Designing a nanobody against APE_0207

The target is the UPF0148 protein APE_0207 from Aeropyrum: MGGEGPGSDDIVKKMAQLMMQGAVMLDKTCPADGLPLFKLKTGDVVCPVHGKVVIVASDEEARDVEVEEIIREVRYRAARNVMKGLEEDNVDTVSKWLGVLETAERILAIRRGSRQGQGSVRGEGRESK

The starting nanobody, numbered sequentially rather than by an antibody scheme: QVQLQESGGGLVQAGDSLRLSCTTSGSFKSFNAMGWFRQAPGEEREFGASIIENGGAYYADSVKGRFTISRDNAKNTVYLQMNSLKAEDTAVYYCAASFFKGPRPNIVQYYWGQGTQVTVSS

The predicted pose of the binder on its target:
């Protein structure tokens, strides 16, 4: 999705399109632009202008999500630095950043497993507390 | 920790004006949106108006032209000036604030006030 600048007609059209697709306007607003947030059928929450956001209810939840976002940024930057090393024919730089990339992916995978185990709706094979 | 306190609600007659205030306290962040939602009996909470740090405001169609939202950063207060009130404006009005947390603008934390009752009679 490229090139959506914030114009009032463009914003109204985006909100209308979201609602036509079944999104539900929430009772929360985007901190950057004041627009209502929308919950998609997928469960994702979006700002019409900024895209996907995560709503958190506590400081602990916010810190957890923040750590994941930092690791995702590390992953992205590591991939870019691999490409930079390739452009410079620097195998040492490529090797080091591939290692960083691998570590970031591993951390994210571990965190996904912890969240799924924590929030399992099945509960099969586990006693309550 | 952000705390919101509404004031200014009450009983008025159709056609009257009323000004609501919402004062914030605690650890107030830059880059926020503040606004008002309202909930009539038996209804879902609905968006009314919002204002961002630089003063940009957005209004629901149902109140556009009659309500004006403003903020006084020195007093940490947001105002909702409600003119030409109608019986259909009767609701509990909630002040709300939303903030970005963390290094990117994608984690949203928000707060609600307790609400203030506005009743508009004929």
């Amino acid at each position: 999705m490229g090139g959506e600048g914030p114009g009032s007609d463009d914003i109204v059209k985006k909100m209308a399109q979201l609602m036509m697709q079944g999104a539900v306007m929430l009772d929360k607003t985007c901190p950057a632009d004041g627009l209502p947030l929308f919950k998609l059928k997928t469960g994702d929450v979006v700002c019409p202008v900024h895209g996907k956001v995560v709503i958190v209810a506590s400081d602990e939840e916010a810190r957890d999500v923040e750590v994941e976002e930092i690791i995702r940024e590390v992953r992205y930057r590591a991939a870019r630095n691999v490409m930079k090393g390739l452009e410079e024919d620097n195998v040492d730089t490529v090797s080091k950043w591939l290692g960083v990339l691998e570590t970031a992916e591993r951390i994210l995978a571990i965190r996904r497993g912890s969240r799924q185990g924590q929030g399992s709706v099945r509960g099969e094979g586990r006693e309550s507390k | 920790q952000v705390q919101l306190q509404e004031s200014g609600g009450g009983l008025v007659q159709a056609g009257d004006s009323l000004r609501l205030s919402c004062t914030t306290s605690g650890s107030f962040k830059s880059f926020n949106a503040m606004g008002w939602f309202r909930q009539a009996p038996g209804e879902e909470r609905e968006f009314g108006a919002s204002i961002i740090e630089n003063g940009g405001a957005y209004y629901a169609d149902s109140v556009k032209g009659r309500f004006t939202i403003s903020r006084d950063n020195a007093k940490n207060t947001v105002y909702l000036q409600m003119n030409s009130l109608k019986a259909e404006d009767t609701a509990v009005y909630y002040c709300a604030a939303s903030f970005f947390k963390g290094p990117r603008p994608n984690i949203v934390q928000y707060y609600w006030g307790q609400g203030t009752q506005v009743t508009v009679s004929s």

All structures and outcomes here are computed predictions, with no experimental confirmation.

Step 1. Problem: What's the verdict on I52Y in the nanobody's CDR2 with P105A in CDR3? Solution: Very unfavourable, with much weaker predicted binding. In the starting design, Ile52 rests against the target's Asp33, while Pro105 only grazes the target's Val53. The variant cannot be placed reliably, so either the bulkier tyrosine or the loss of proline's rigidity could be responsible. The starting design remains the current lead.

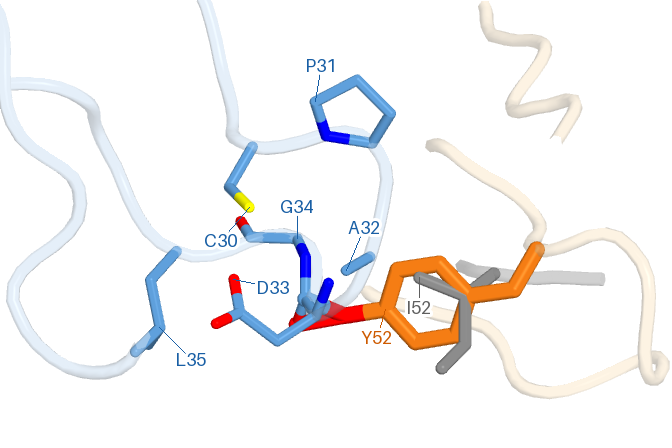
I52Y near target residues Cys30 to Leu35, with the old side chain gray, the new one orange and the target's residues blue. These views use one predicted model apiece and draw its polar contacts as dashes; only those that persist from model to model count as bonds in the text.

Step 2. Problem: How would A33V in CDR1 with P105R in CDR3 change the interaction with the target? Solution: They are predicted to strengthen it, and both enter the current lead. Val33 keeps alanine's contact with the target's Pro31, offering more nonpolar surface, and Arg105 gains a backbone hydrogen bond to the target's His50. The binder's Asn32 also meets Pro31, and its Tyr110 replaces Ser98 in hydrogen bonding to the target's Thr29. Either mutation could supply the gain.

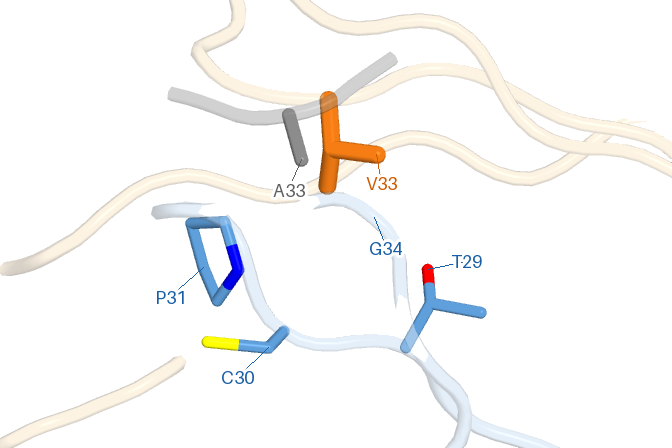
A33V beside the target's Thr29, Cys30, Pro31 and Gly34.

Step 3. Problem: After P103R, I107Y and Q109R in CDR3, how well does this binder bind? Solution: Probably less well than before, so the lead stays. Pro103 lies against the target's helical Glu66, whereas Arg103 finds no lasting partner. Tyr107 trades the target's Ala62 and Glu66 for Val54 and Glu69, and Arg109 adds a salt bridge to the target's Asp59. That charge pairing looks sensible, but it may not offset the lost contacts, which include the binder's Tyr110 packing against the target's Thr29.

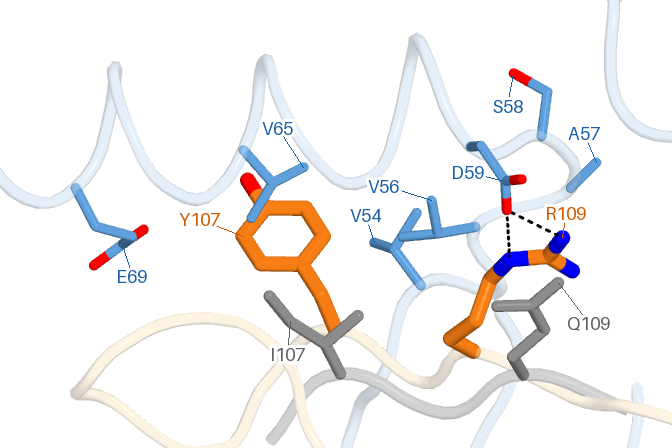
I107Y and Q109R with the target's Val54, Val56, Asp59, Val65 and Glu69.

Step 4. Problem: What's the verdict on F100H and Y110F in CDR3? Solution: Unfavourable, with weaker predicted binding, and neither is kept. Phe100 covers the target's Pro31, Ala32 and His50. The smaller, more polar histidine hydrogen bonds to Ala32's backbone but loses His50. Phe110 still lies against the target's Lys28 and Thr29 but, lacking a hydroxyl, gives up tyrosine's hydrogen bonds to Thr29. Either loss could matter.

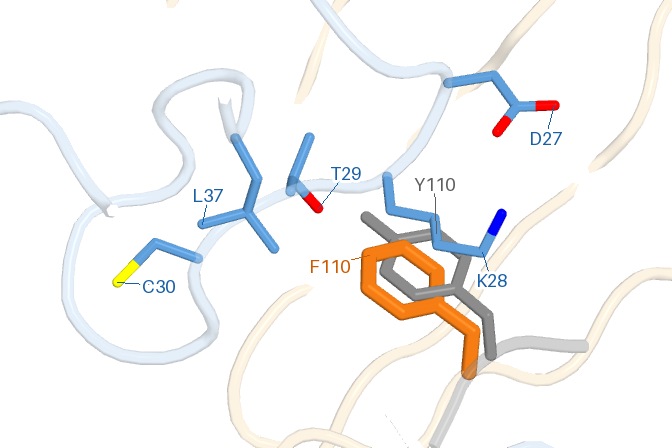
Y110F beside the target's Asp27, Lys28, Thr29 and Cys30.

Step 5. Problem: How would P103I, R104N and Y110K in CDR3 change the interaction? Solution: They are predicted to weaken it greatly, and the lead is unchanged. In the lead, Pro103 touches the target's Glu66, Arg104 forms a salt bridge with its Glu69, and Tyr110 rests on its Lys28 and Thr29. The variant has no dependable pose. Removing a positive charge near the acidic helix and adding one beside Lys28 are both plausible liabilities.

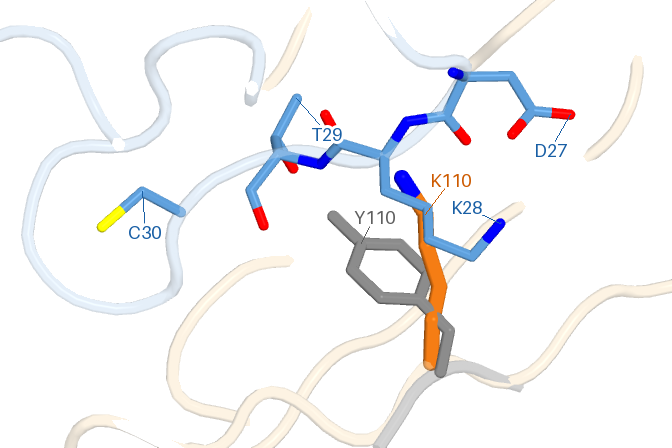
Y110K, overlaid on the lead's pose, near the target's Asp27 to Cys30.

Step 6. Problem: After I52L in CDR2 and N106Y in CDR3, how well does this binder bind? Solution: Probably about as well as before, so neither is adopted. Leu52 keeps the target's Asp33 and adds Ala32. Tyr106 exchanges asparagine's hydrogen bond to the target's Glu69 for packing along Lys52, Val53, Val54 and Glu69, while the main-chain bond to Val54 survives. Elsewhere, the binder's Arg45 loses a salt bridge to the target's Asp27, and its Tyr110 shifts its hydrogen bonding from Thr29 to Asp27. Gains and losses may cancel.

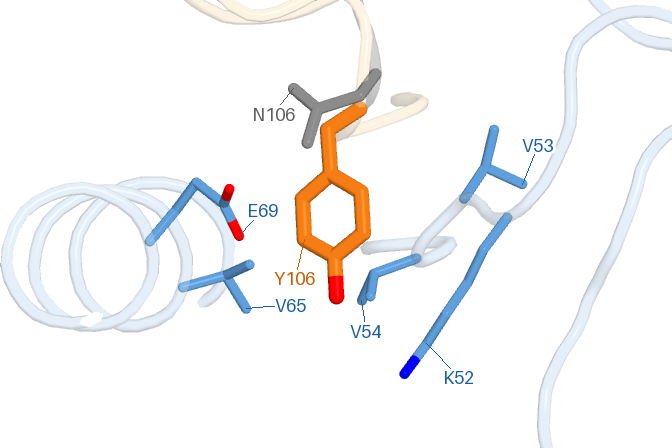
N106Y with the target's Lys52, Val53, Val54, Val65 and Glu69.

Step 7. Problem: What's the verdict on F100V and Y110N in CDR3? Solution: Strongly unfavourable, with much weaker predicted binding; both are dropped. These mutations remove the ring covering the target's Pro31, Ala32 and His50 and the ring lying along its Lys28 and Thr29. No trustworthy pose emerges. Valine may be too short to stand in for phenylalanine, but its effect cannot be separated from asparagine's.

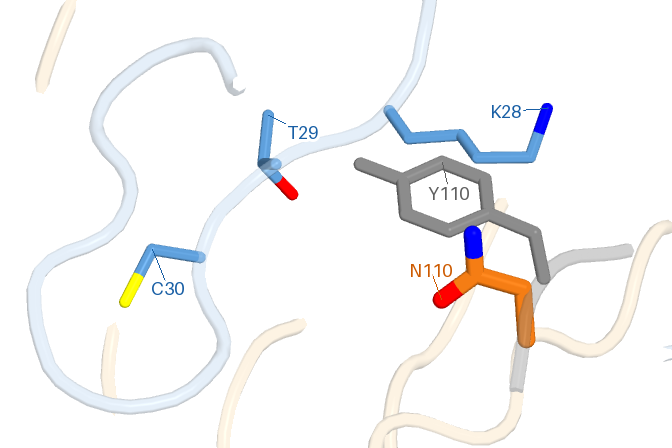
Y110N beside the target's Lys28, Thr29 and Cys30.

Step 8. Problem: How would S50G in CDR2 with I107A in CDR3 change the interaction? Solution: They are predicted to weaken it sharply, so the lead stands. Ser50 hydrogen bonds to the backbone of the target's Gly34, and Ile107 nestles among the target's Val56, Ala62, Val65 and Glu66. Glycine has no hydroxyl to offer, and alanine has little nonpolar surface. The variant's placement is uncertain, leaving it unclear which loss matters more.

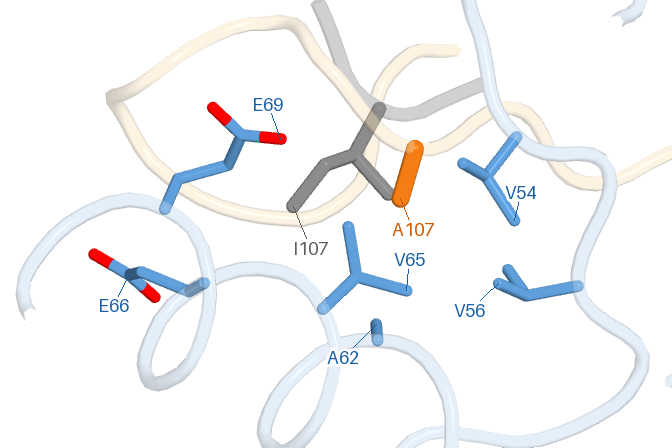
I107A among the target's Val54, Val56, Ala62, Val65, Glu66 and Glu69.

Step 9. Problem: After F99V, N106H and I107S in CDR3, how well does this binder bind? Solution: Probably about as well as before, and none is carried forward. Position 99 only brushes the target's Pro31 with either residue. His106 retains asparagine's hydrogen bonds to the target's Val54 and Glu69, adds one to Lys52's backbone, and packs more widely. Ser107 keeps the target's Val56 and Ala62 but loses Val65 and Glu66. A small residue at 107 is therefore tolerable here, perhaps because histidine compensates, which casts suspicion on S50G in step 8.

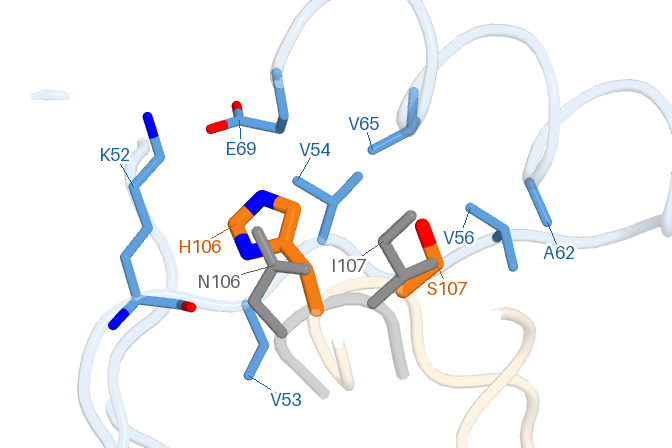
N106H and I107S with the target's Lys52, Val53, Val54, Val56, Ala62 and Glu69.

Step 10. Problem: What's the verdict on S50T and Y58F in CDR2? Solution: Unfavourable, with weaker predicted binding, so the lead holds. Thr50 preserves serine's hydrogen bond to the target's Gly34, but its packing moves from Gly34 to Thr29. Phe58 meets the target's Leu35 and Pro36 just as tyrosine does, while the binder's Trp112 loses the target's Asp27. Threonine's extra methyl may fit poorly, though these modest shifts don't settle the cause.

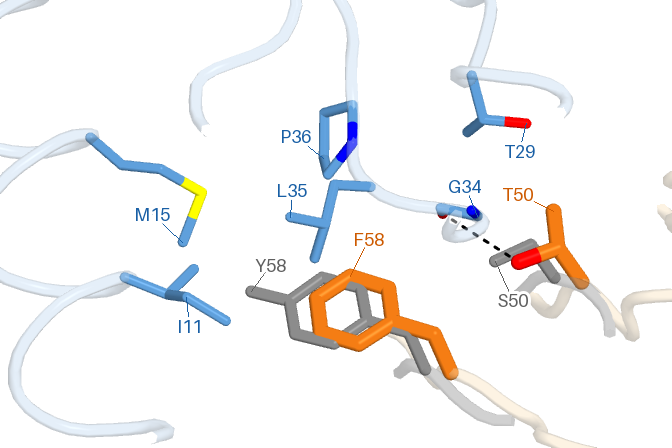
Y58F and S50T near the target's Thr29, Gly34, Leu35 and Pro36.

Step 11. Problem: How would Y58F in CDR2 with K101V and Y110A in CDR3 change the interaction? Solution: They are predicted to strengthen it, and all three join the current lead. Phe58 extends from the target's Leu35 and Pro36 to Ile11 and Met15, a nonpolar patch suited to a ring without a hydroxyl. Val101 gives up lysine's salt bridge to the target's Asp59 but settles against Ala62, Val65 and Glu66, as the binder's Ile107 withdraws from Val56, Ala62 and Glu66. Ala110 touches only the target's Lys28, and the binder's Ser98 resumes hydrogen bonding to Thr29's backbone. No mutation can be credited alone, but Tyr110 is evidently dispensable in this combination.

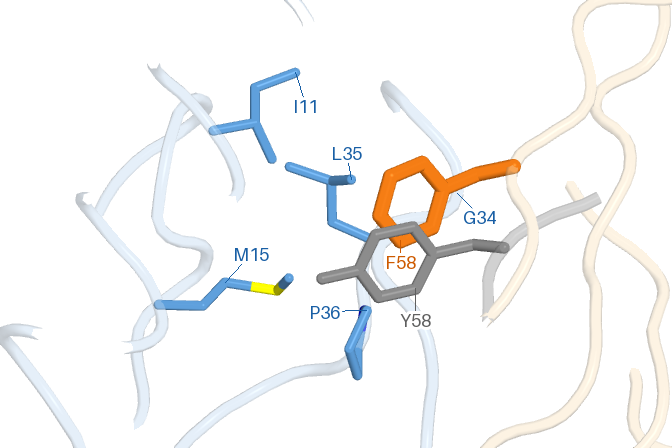
Y58F with the target's Ile11, Met15, Gly34, Leu35 and Pro36.

Step 12. Problem: After I107Y and Q109R in CDR3, how well does this binder bind? Solution: Probably better than before, and both become part of the current lead. Tyr107 keeps isoleucine's contacts with the target's Val65 and Glu69 and reaches Val54 and Val56. Arg109 replaces glutamine's hydrogen bond to the target's Asp59 with a salt bridge, and bonds to the backbone of Val56 and Ala57. The binder's Phe28 and Gly102 also gain contacts with the target's helix. Why the difference from step 3? Pro103 is retained here, and step 11's mutations are present, including the removal of Lys101, a possible rival for Asp59.

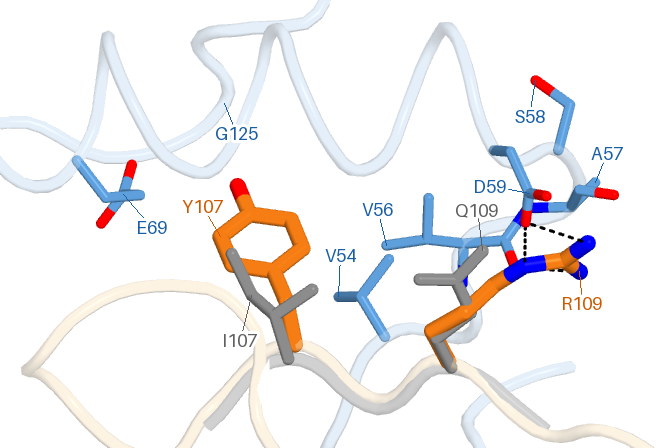
Q109R and I107Y with the target's Val54, Val56, Ala57, Ser58, Asp59 and Glu69.

Step 13. Problem: What's the verdict on P103R and A110D in CDR3? Solution: Neutral. Predicted binding is essentially unchanged, and neither is retained. Arg103 trades proline's packing on the target's Glu69 and Ile70 for a backbone hydrogen bond to Glu69 and a salt bridge to Glu73. Asp110 pairs with the target's Lys28. The charges are well matched, but the binder's Phe28 loses the target's Ala62 and Arg63, and its Gly102 loses Glu66, which may offset the benefit.

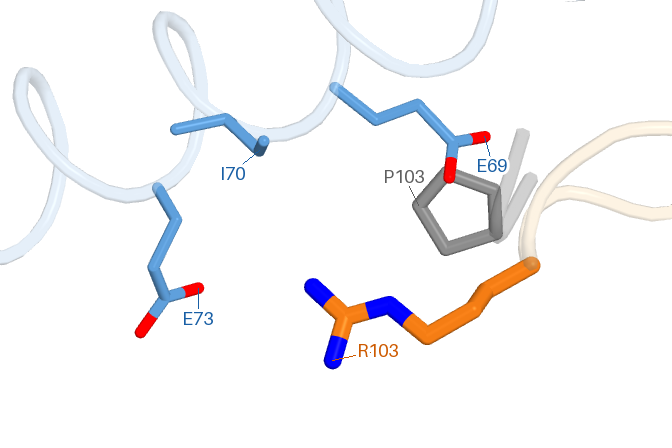
P103R beside the target's Glu69, Ile70 and Glu73.

Step 14. Problem: How would F58M in CDR2 with F100Y in CDR3 change the interaction? Solution: They are predicted to weaken it, so both phenylalanines stay. Flexible Met58 touches the target's Gly34 and Leu35 but leaves Pro36, which the flat ring covers. Tyr100 keeps the target's Pro31 and Ala32 but loses His50, and the binder's Arg105 loses its hydrogen bond to His50 too. Poorer packing at either site could explain the decline.

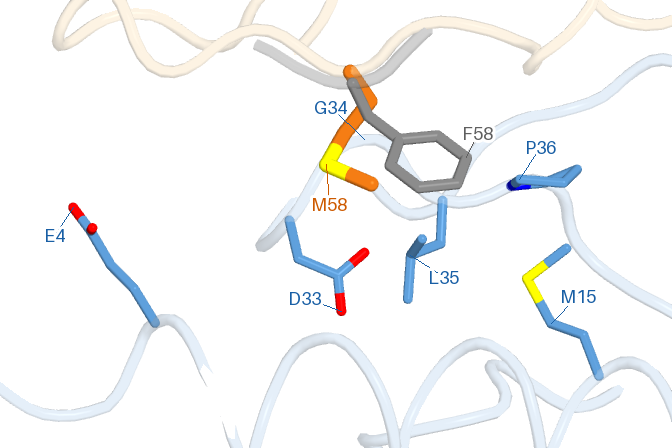
F58M near the target's Met15, Gly34, Leu35 and Pro36.

Step 15. Problem: After K29T in CDR1 and P103R in CDR3, how well does this binder bind? Solution: Probably about as well as before, leaving the lead as it is. The binder's Lys29 forms a salt bridge with the target's Glu66, whereas the short, neutral threonine makes no persistent contact. Arg103 again replaces proline's packing with a backbone hydrogen bond to the target's Glu69, and the binder's Phe28 and Gly102 lose the same contacts as in step 13. The contacts don't explain why this costs so little.

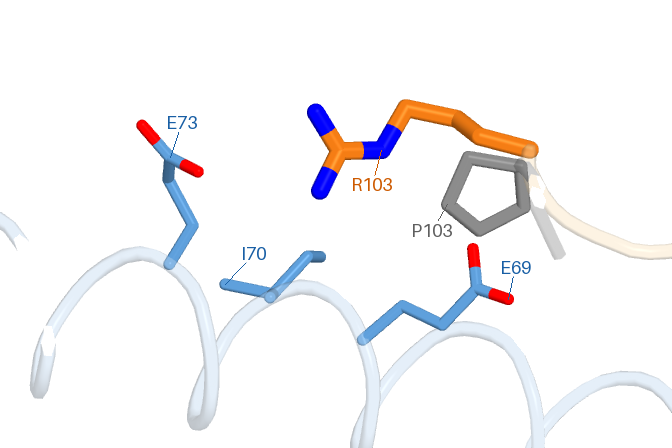
P103R with the target's Glu69, Ile70 and Glu73.

Step 16. Problem: What's the verdict on N54D in CDR2 with F100H in CDR3? Solution: Unfavourable, with weaker predicted binding, and neither is kept. Asn54 scarcely reaches the target's Met1, and Asp54 has no stable partner. His100 hydrogen bonds to the backbone of the target's Ala32, but of phenylalanine's packing partners it keeps only Pro31. The binder's Arg105 again loses the target's His50. With position 54 so peripheral, F100H is the likelier cause, although the added negative charge cannot be excluded.

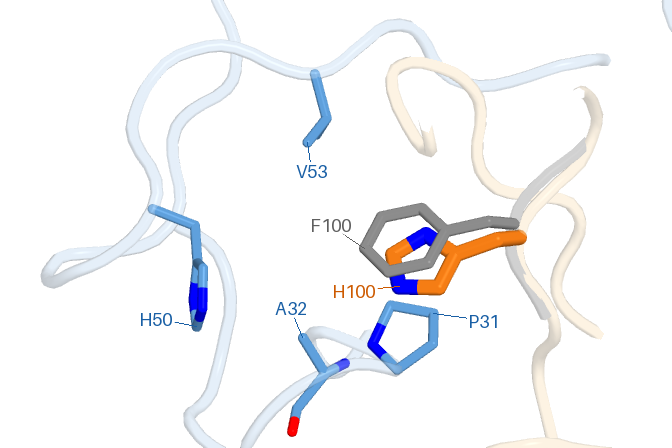
F100H beside the target's Pro31, Ala32, His50 and Val53.

The best design overall comes from step 12. It carries A33V, Y58F, K101V, P105R, I107Y, Q109R and Y110A, and is predicted to bind far better than the start, with a confidently modelled interface.

Its sequence is: QVQLQESGGGLVQAGDSLRLSCTTSGSFKSFNVMGWFRQAPGEEREFGASIIENGGAFYADSVKGRFTISRDNAKNTVYLQMNSLKAEDTAVYYCAASFFVGPRRNYVRAYWGQGTQVTVSS

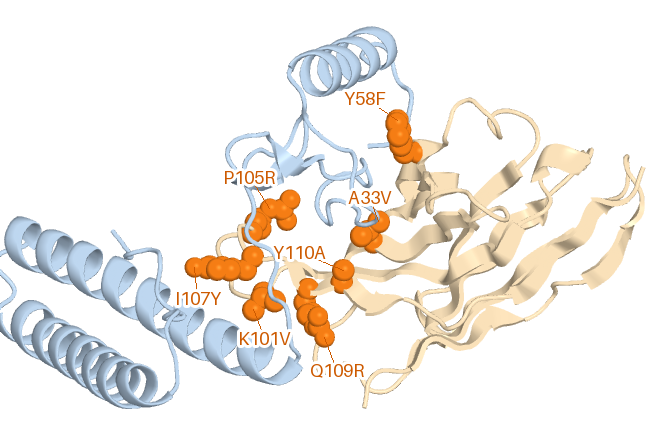
The whole final complex, with the target pale blue, the binder pale orange and the side chains that differ from the start as orange spheres.

What does this target want? The predictions favor a binder that covers the loop from its Asp27 to Pro36 with largely nonpolar side chains: Val33 and Phe100 over Pro31, Phe58 over Leu35 and Pro36, and framework Phe37, Phe47 and Trp112 around Asp27 to Thr29. They also favor a small hydroxyl, the binder's Ser50, at the target's Gly34.

In CDR3, the binder's Asn106 and Val108 pair main chain to main chain with the target's Val54 and Val56, and the side chain at 106 can vary. Against the neighbouring helix, the predictions favor nonpolar Val101 and Pro103 and aromatic Tyr107, with Arg109 meeting the target's Asp59 and Arg105 bonding through the backbone to its His50. Alanine suffices at binder position 110.

The predictions discourage replacing the binder's Phe100 or Ser50, since every variant that does so fares worse, although always alongside another mutation. Tyrosine at 52 and lysine or asparagine at 110 deserve similar caution. New salt bridges that come at the expense of existing packing bring no reliable predicted gain.